Substitutions in a nanobody against a YceD family protein

The target was a YceD family protein from Nevskia, or possibly one domain of it.

Target sequence: MNEPVKKTAQRILPLHAKVSSALTREASYAGSLPVSRLERLKQALADLHDTPQTDLQIELQLRRDKTRAPKLEGRVRGELTMTCQRCLKPFQFVLDAAIDLRLVFNEEEENRVLKDAEPYLVEDDQLPFHVIVEEEVLLALPFSARCERDDCTPL

Starting nanobody, numbered sequentially like the target: QVQLQESGGGLVQAGGSLRLSCAASGRTRLIKVTGWFRQAPGKEREFVAAVTMSDGTTYYADSVKGRFTISRDNAKNTVFLQMNSLKPEDTAVYYCAGHDSILGITDPSRYSYWGKGTQVTVSS

The two are predicted to dock like this:
């Protein structure tokens, strides 16, 4: 028996999670995150007044790996309107980035982990998901954005 | 998630030189551009120089072109500002800053990471 799809298919990603609680439950989170709330990302995308950005779609999970190391894992998906740095025309950049962070709780631990993992320094037992997602998106952006159109030429 | 620490400031006579260093630690991959800004008392923070971390492209304010050189050592996560032919008007607190984008390099409000600053004083 197929149930009709409910209008709640699009959820808003929670802003925060308590690390200790979420790790115990191995909690999963899914939802959308509007680019309008991400100031650093907006600045990186060049302010195109007439080009609204679509929401990012986020999946996250806290868990421990086989060595009991705490992890934040997941994926960020979306399309971002960017300005091509060669032809200066807008284009859609397809974002599909993995999140794979080793949670650390002090700088000494952070330094030890750096050789083997991507650390995230947890403060006050909190994970601010919107900050974390924004940082992962910023890392996934191309250094110099360029469209893939065949007619891309310098202006 | 990124910490920046400046060093190398001090007192120098006009015409002299100083070399500032900016050491980065933490999630340094977040930094796409490292910049130097300066602030004299009663003035707004102003752009001095910047370098892109991927390819080493450099940018300079007109007031320092030909006198200052920005460079990087990615193996040590360190950016340097060599300041030559210093003038009394160069007296300021110098700040190292990190930016997540190659856009808006001269705008201090766009930089996400800041050091505490180092004083440079150039006497006549």
């Amino acid at each position: 028996m197929n149930e009709p799809v409910k209008k709640t298919a699009q959820r808003i990603l929670p802003l925060h999670a308590k690390v200790s609680s979420a790790l115990t439950r191995e909690a999963s989170y899914a939802g959308s995150l509007p680019v309008s709330r991400l100031e650093r990302l907006k600045q990186a995308l060049a302010d195109l007044h007439d080009t609204p950005q679509t929401d990012l779609q986020i999946e996250l999970q806290l868990r421990r790996d086989k060595t009991r190391a705490p992890k934040l894992e997941g994926r960020v998906r979306g399309e971002l309107t960017m300005t091509c740095q060669r032809c200066l025309k807008p284009f859609q950049f397809v974002l599909d980035a993995a999140i794979d962070l080793r949670l650390v709780f002090n700088e000494e631990e952070e330094n030890r982990v750096l050789k083997d993992a991507e650390p995230y320094l947890v403060e006050d037992d909190q994970l601010p998901f919107h900050v974390i997602v924004e940082e992962e998106v910023l890392l996934a952006l191309p250094f110099s954005a360029r469209c893939e159109r065949d007619d891309c030429t310098p202006l | 998630q990124v910490q920046l620490q400046e060093s190398g400031g001090g007192l120098v006579q006009a015409g002299g030189s100083l070399r500032l260093s900016c050491a980065a630690s933490g999630r340094t991959r977040l930094i796409k551009v490292t910049g130097w800004f300066r602030q004299a008392p009663g003035k707004e923070r102003e752009f001095v120089a910047a370098v892109t971390m991927s390819d080493g492209t450099t940018y300079y304010a007109d007031s320092v072109k030909g006198r200052f050189t920005i460079s990087r050592d990615n193996a040590k996560n360190t950016v340097f500002l060599q300041m030559n032919s210093l003038k009394p008007e160069d007296t300021a607190v110098y700040y190292c800053a990190g930016h997540d984008s190659i856009l808006g390099i001269t705008d201090p409000s766009r930089y996400s990471y800041w050091g505490k600053g180092t004083q440079v004083t150039v006497s006549s």

Nothing here was measured experimentally; all structures and effects on binding were computational predictions.

Round 1. K32F, in the binder's CDR1, was predicted to weaken binding sharply. The lysine had donated a hydrogen bond to the backbone of target L138, which phenylalanine cannot do. The variant could not be placed reliably, so the lost bond was only a plausible cause. The starting nanobody remained the working design.

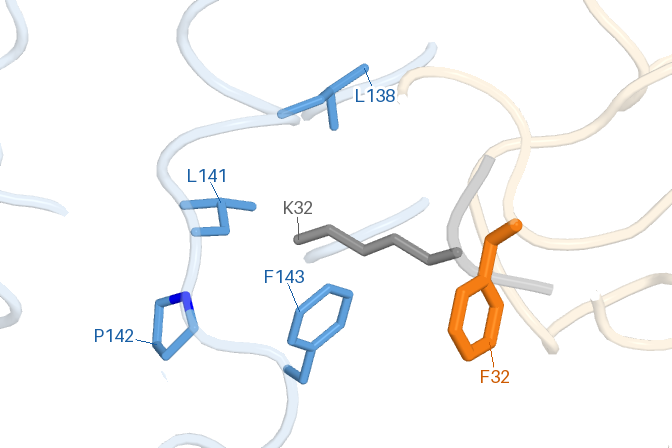
K32F near target L138, L141, P142 and F143, with the old side chain gray, the new one orange and target residues blue. Throughout, dashed lines are the polar contacts of just the one model drawn; only those that persist from model to model count as bonds in the text.

Round 2. Y113F, in CDR3, was predicted to be highly damaging. The tyrosine had formed a hydrogen bond with R40 on a target helix, and phenylalanine kept the ring without its hydroxyl. No dependable binding arrangement emerged to show whether the missing bond or the less polar ring was responsible.

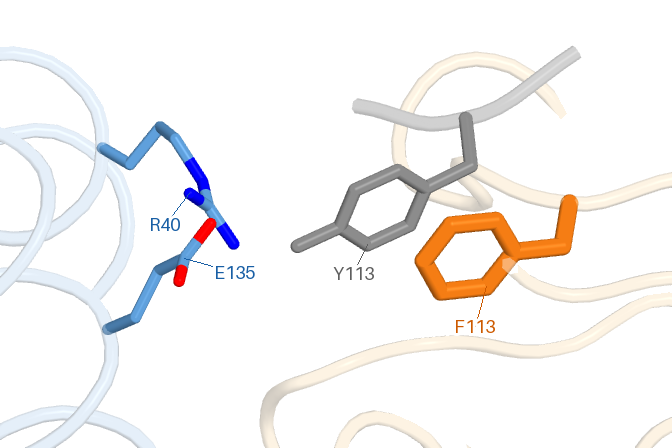
Y113F beside target R40 and E135.

Round 3. Y113E was also predicted to weaken binding greatly. Glutamate could in principle have replaced the hydrogen bond to target R40 with a salt bridge, but the complex was too uncertain to show one. Repulsion from the target's nearby E135 was one possible explanation.

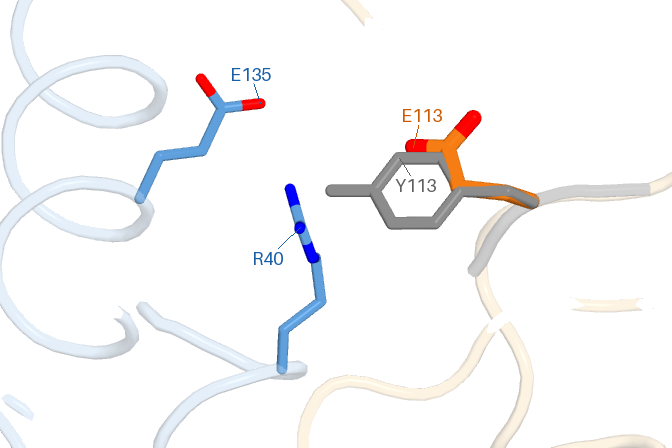
Y113E laid onto the earlier design's pose, with target R40 and E135.

Round 4. R27K in CDR1, with L103W and S112R in CDR3, was predicted to be severely damaging. Binder R27 had formed salt bridges with target E118, E135 and E136, and lysine keeps the charge without arginine's broad hydrogen-bonding head. Binder L103 had rested against target A46, while S112 had hydrogen-bonded to target R40, where another arginine risked repulsion. With the variant's position unresolved, no single substitution could be blamed.

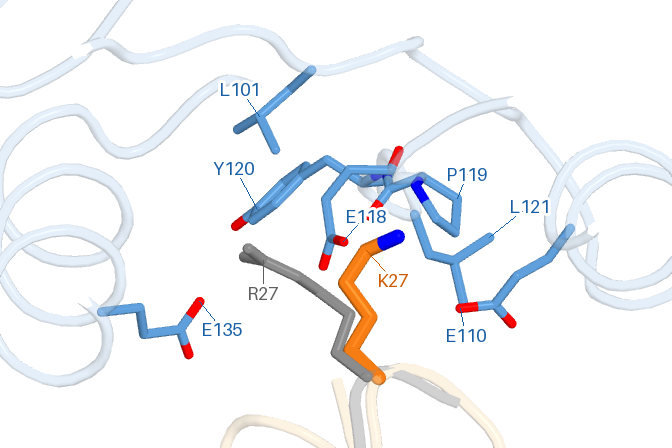
R27K laid onto the earlier design's pose, with target residues including E118, Y120 and E135.

Round 5. T52W, in CDR2, was predicted to weaken binding, though less than the preceding substitutions. The threonine had only grazed target F143. A tryptophan might have stacked against that ring, but no reliable complex formed in the prediction, perhaps because there was too little room for it.

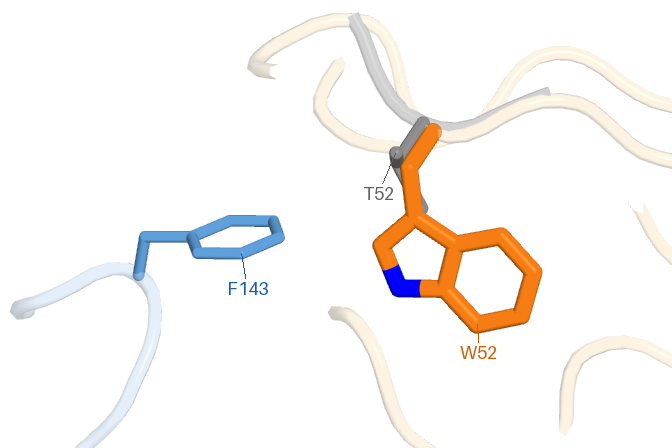
T52W beside target F143.

Round 6. Together, the CDR3 substitutions I102Y, S109Y and Y113D were predicted to weaken binding substantially. Binder I102 had made a hydrophobic contact with target F143, whereas S109 had no stable partner. Aspartate again put an acid in place of the tyrosine that bonded to target R40. The binding arrangement became uncertain, and either that charge or the new aromatic bulk could have contributed.

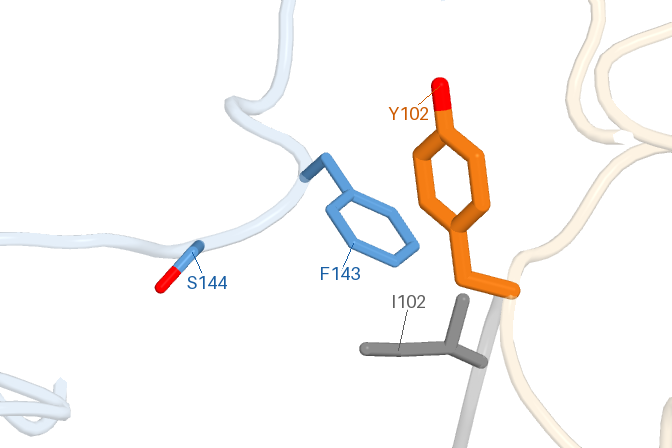
I102Y near target F143 and S144.

Round 7. Y113S was predicted to be advantageous, and it was carried into the working design. The hydrogen bond to target R40 disappeared, and the serine made no lasting target contact, so the contacts alone did not explain the gain. That bond was evidently dispensable in the model, and its loss could not by itself account for round 2. A small, neutral, polar residue seemed to suit this position better than a ring or an acid.

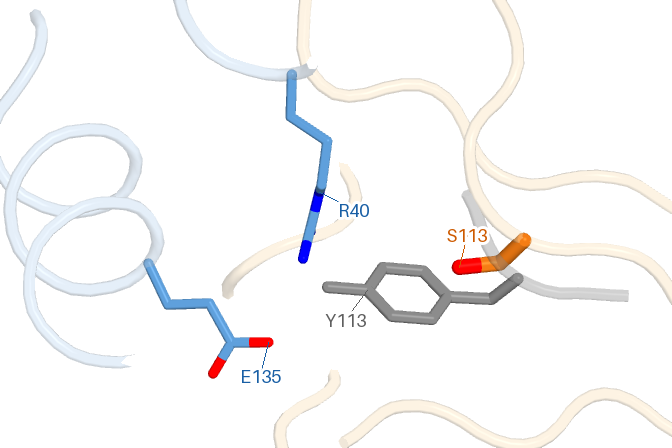
Y113S with target R40 and E135.

Round 8. The combination of L30M, L103I and S112T was predicted to be very damaging. Binder L30, in CDR1, had nestled against target E135 and L139. Binder L103 had brushed target A44, A46 and Q85, and S112 had lain against target R40. Although conservative, these substitutions added flexibility at position 30 and branching near the backbone at 103 and 112. The variant had no trustworthy placement, suggesting that shape mattered at one or more of these sites.

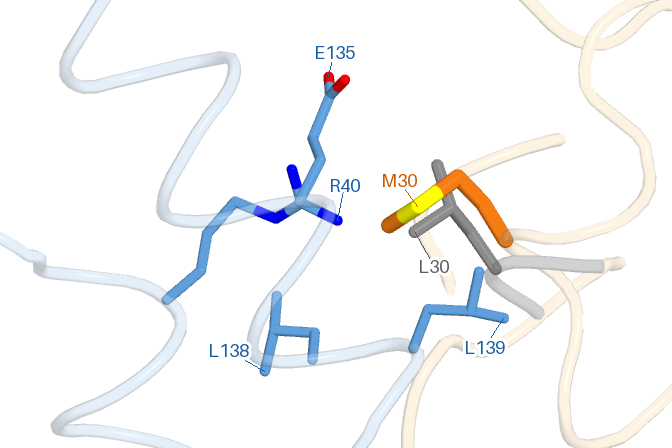
L30M among target R40, E135, L138 and L139.

Round 9. R27K, R29V and K32W, all in CDR1, were predicted to weaken binding drastically. Binder R27 had paired with the target's acidic patch, R29 had formed a salt bridge with target E118 while touching L139, and K32 now lay against target F143. The substitutions stripped positive charge from a loop facing glutamates and added a large ring. That could explain why the complex was poorly defined, although their effects were inseparable.

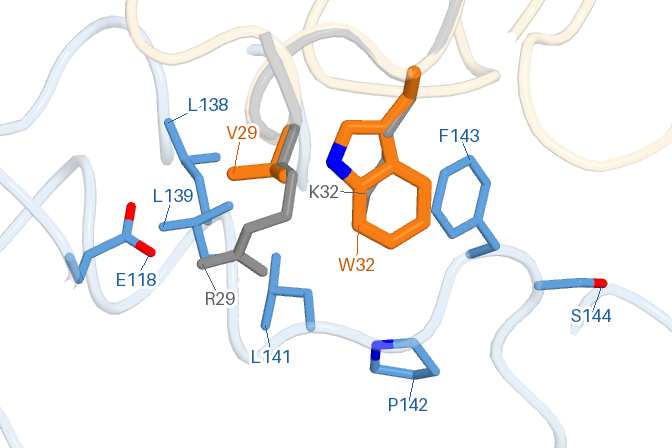
K32W and R29V laid onto the earlier design's pose, with target residues including E118, L139 and F143.

Round 10. S54A, D100G and I102Y were jointly predicted to be highly damaging. Binder S54, in CDR2, had contacted target F143, and I102 had lightly touched target Q85 and F143. Binder D100, in CDR3, had formed a salt bridge with target R40 and leaned on L138. Glycine can do neither and tends to loosen a loop, making it a reasonable suspect, but the uncertain complex left the cause open.

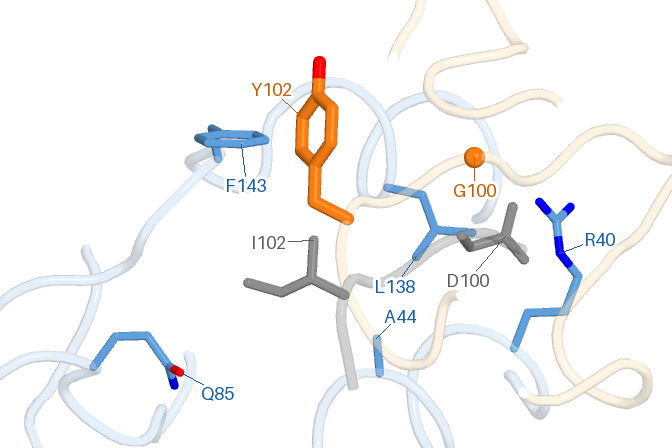
D100G and I102Y with target R40, A44, Q85, L138 and F143.

Round 11. R27P alone was predicted to weaken binding severely. Proline cannot supply the salt bridges that arginine made with target E118, E135 and E136, and it also constrains the backbone. Either effect might have left the nanobody without a well-defined position, as happened here.

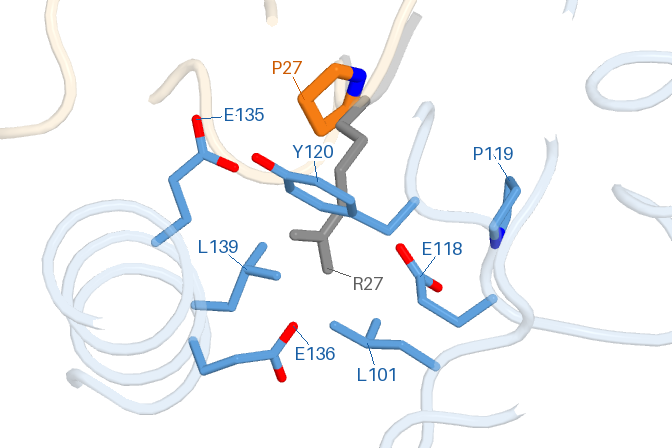
R27P laid onto the earlier design's pose, with target residues including E118, E135 and E136.

Round 12. L30R was predicted to be strongly damaging. The leucine had fitted against target E135 and L139, and no credible arrangement was found for the arginine variant. Despite the nearby acids, this spot appeared to favor a compact hydrophobic side chain over another positive charge.

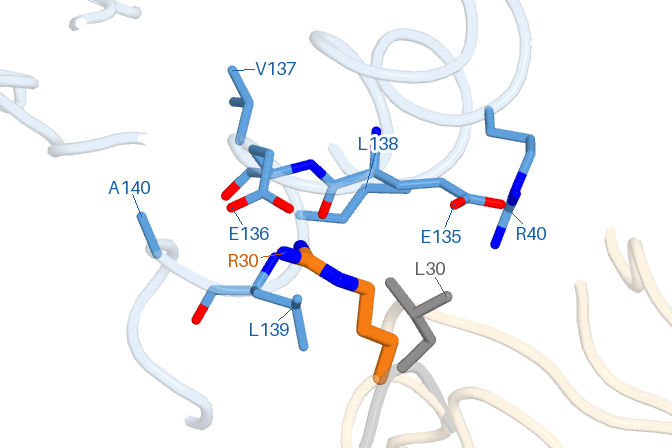
L30R laid onto the earlier design's pose, with target residues including R40, E135 and L139.

Round 13. Combining R29Y, L30K and L103V was predicted to weaken binding greatly. Tyrosine removed the charge with which binder R29 had paired with target E118. Lysine put a charge where L30 had met target L139, and valine shortened the marginally engaged L103. The variant's placement was unreliable, echoing round 12 without isolating position 30.

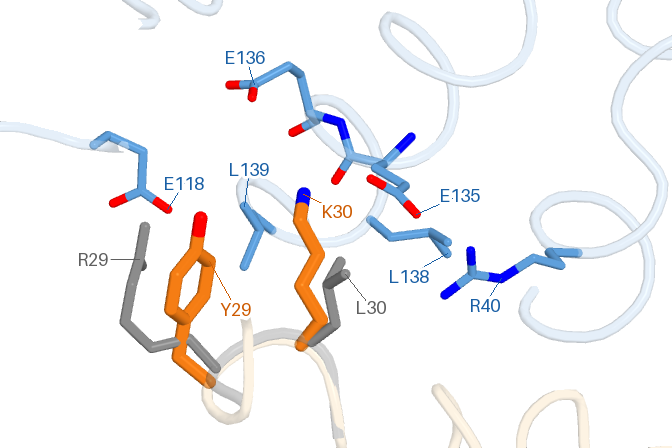
R29Y and L30K laid onto the earlier design's pose, with target residues including E118, E135 and L139.

Round 14. S54N in CDR2, with G104N and T106P in CDR3, was predicted to strengthen binding, and all three joined the working design. Binder N54 kept the serine's contact with target F143, while positions 104 and 106 had no stable target partner before or after. Elsewhere, binder I102 gained a contact with target S144, and binder R110 exchanged a hydrogen bond to the backbone of target Q43 for close contact with that residue. Replacing glycine and adding proline may have steadied CDR3, but no substitution could be credited individually.

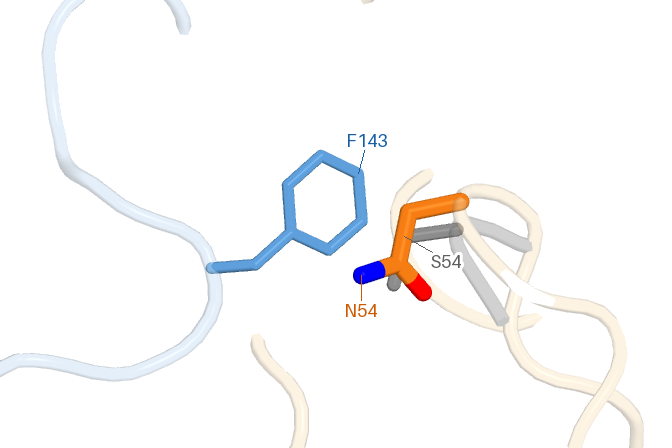
S54N beside target F143.

Round 15. The reversion S113Y was predicted to be damaging. Where serine had been unengaged, tyrosine again hydrogen-bonded to target R40 and lay against it. Binder K32 also gained a hydrogen bond to the backbone of target L141, but the backbone of binder Q1 lost its bond to target E135. The ring may have shifted the nanobody unfavorably despite the added contacts, and serine stayed.

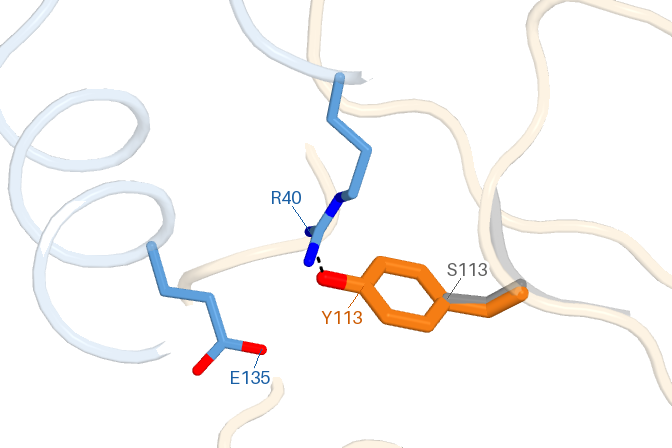
S113Y with target R40 and E135.

Round 16. R27I, I102P and L103V were together predicted to weaken binding sharply. Isoleucine removed the charge that binder R27 had offered to target E118, E135 and E136. Proline replaced the residue touching target F143 and S144, next to L103, which had skimmed target A44 and Q85. The complex could not be resolved, consistent with round 11, although the CDR3 substitutions may also have mattered.

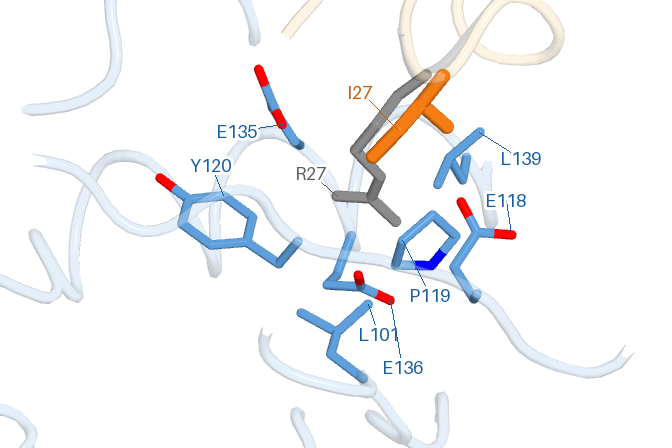
R27I laid onto the earlier design's pose, with target residues including E118, E135 and E136.

Round 17. K32Y, I102L and L103V were predicted to be severely damaging as a group. Binder K32 had both hydrogen-bonded to the backbone of target L138 and rested against F143. The other substitutions reshaped I102, which contacted target F143 and S144, and trimmed L103. Like every variant with an aromatic residue at position 32, this one lacked a dependable placement, though only round 1 tested such a residue alone.

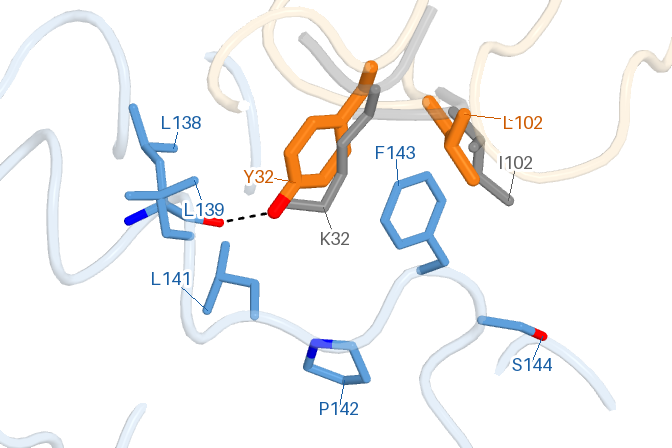
K32Y and I102L with target residues including L138, F143 and S144.

The best design overall came from round 14 and carried S54N, G104N, T106P and Y113S. It was predicted to bind much more strongly than the starting nanobody, with moderate confidence in the modelled interface.

Final sequence: QVQLQESGGGLVQAGGSLRLSCAASGRTRLIKVTGWFRQAPGKEREFVAAVTMNDGTTYYADSVKGRFTISRDNAKNTVFLQMNSLKPEDTAVYYCAGHDSILNIPDPSRYSSWGKGTQVTVSS

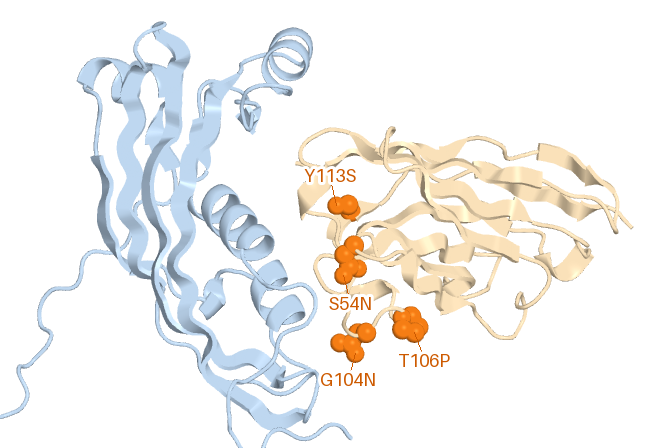
The final complex, with the target pale blue, the binder pale orange and side chains that differ from the start as orange spheres.

Against this target, the predictions favored a positively charged CDR1 with a hydrophobic center. Binder R27 paired with target E118, E135 and E136, and R29 with E118, while L30 lay against target E135 and L139. Binder K32 reached the backbone of target L138 and the ring of F143. Single substitutions supported keeping arginine at 27, leucine at 30 and lysine at 32. Alongside them, the framework's Q1 contacted target Y120, L121 and E135.

In CDR3, the favored design offered an acid, D100, to target R40, with small serines at 101 and 112 against target A44 and R40, and binder R110 against target Q43. Target F143 was met by the hydrophobic I102 and the modestly sized, polar N54. These preferences were less certain, since those positions were varied only in groups or not at all.

The predictions favored serine at binder position 113, even at the cost of a hydrogen bond, and N104 and P106 as part of a set that may steady CDR3. They argued against removing CDR1's positive charges, putting a charge at 30, placing aromatic rings at 32, 52 or 113, and introducing an acid at 113.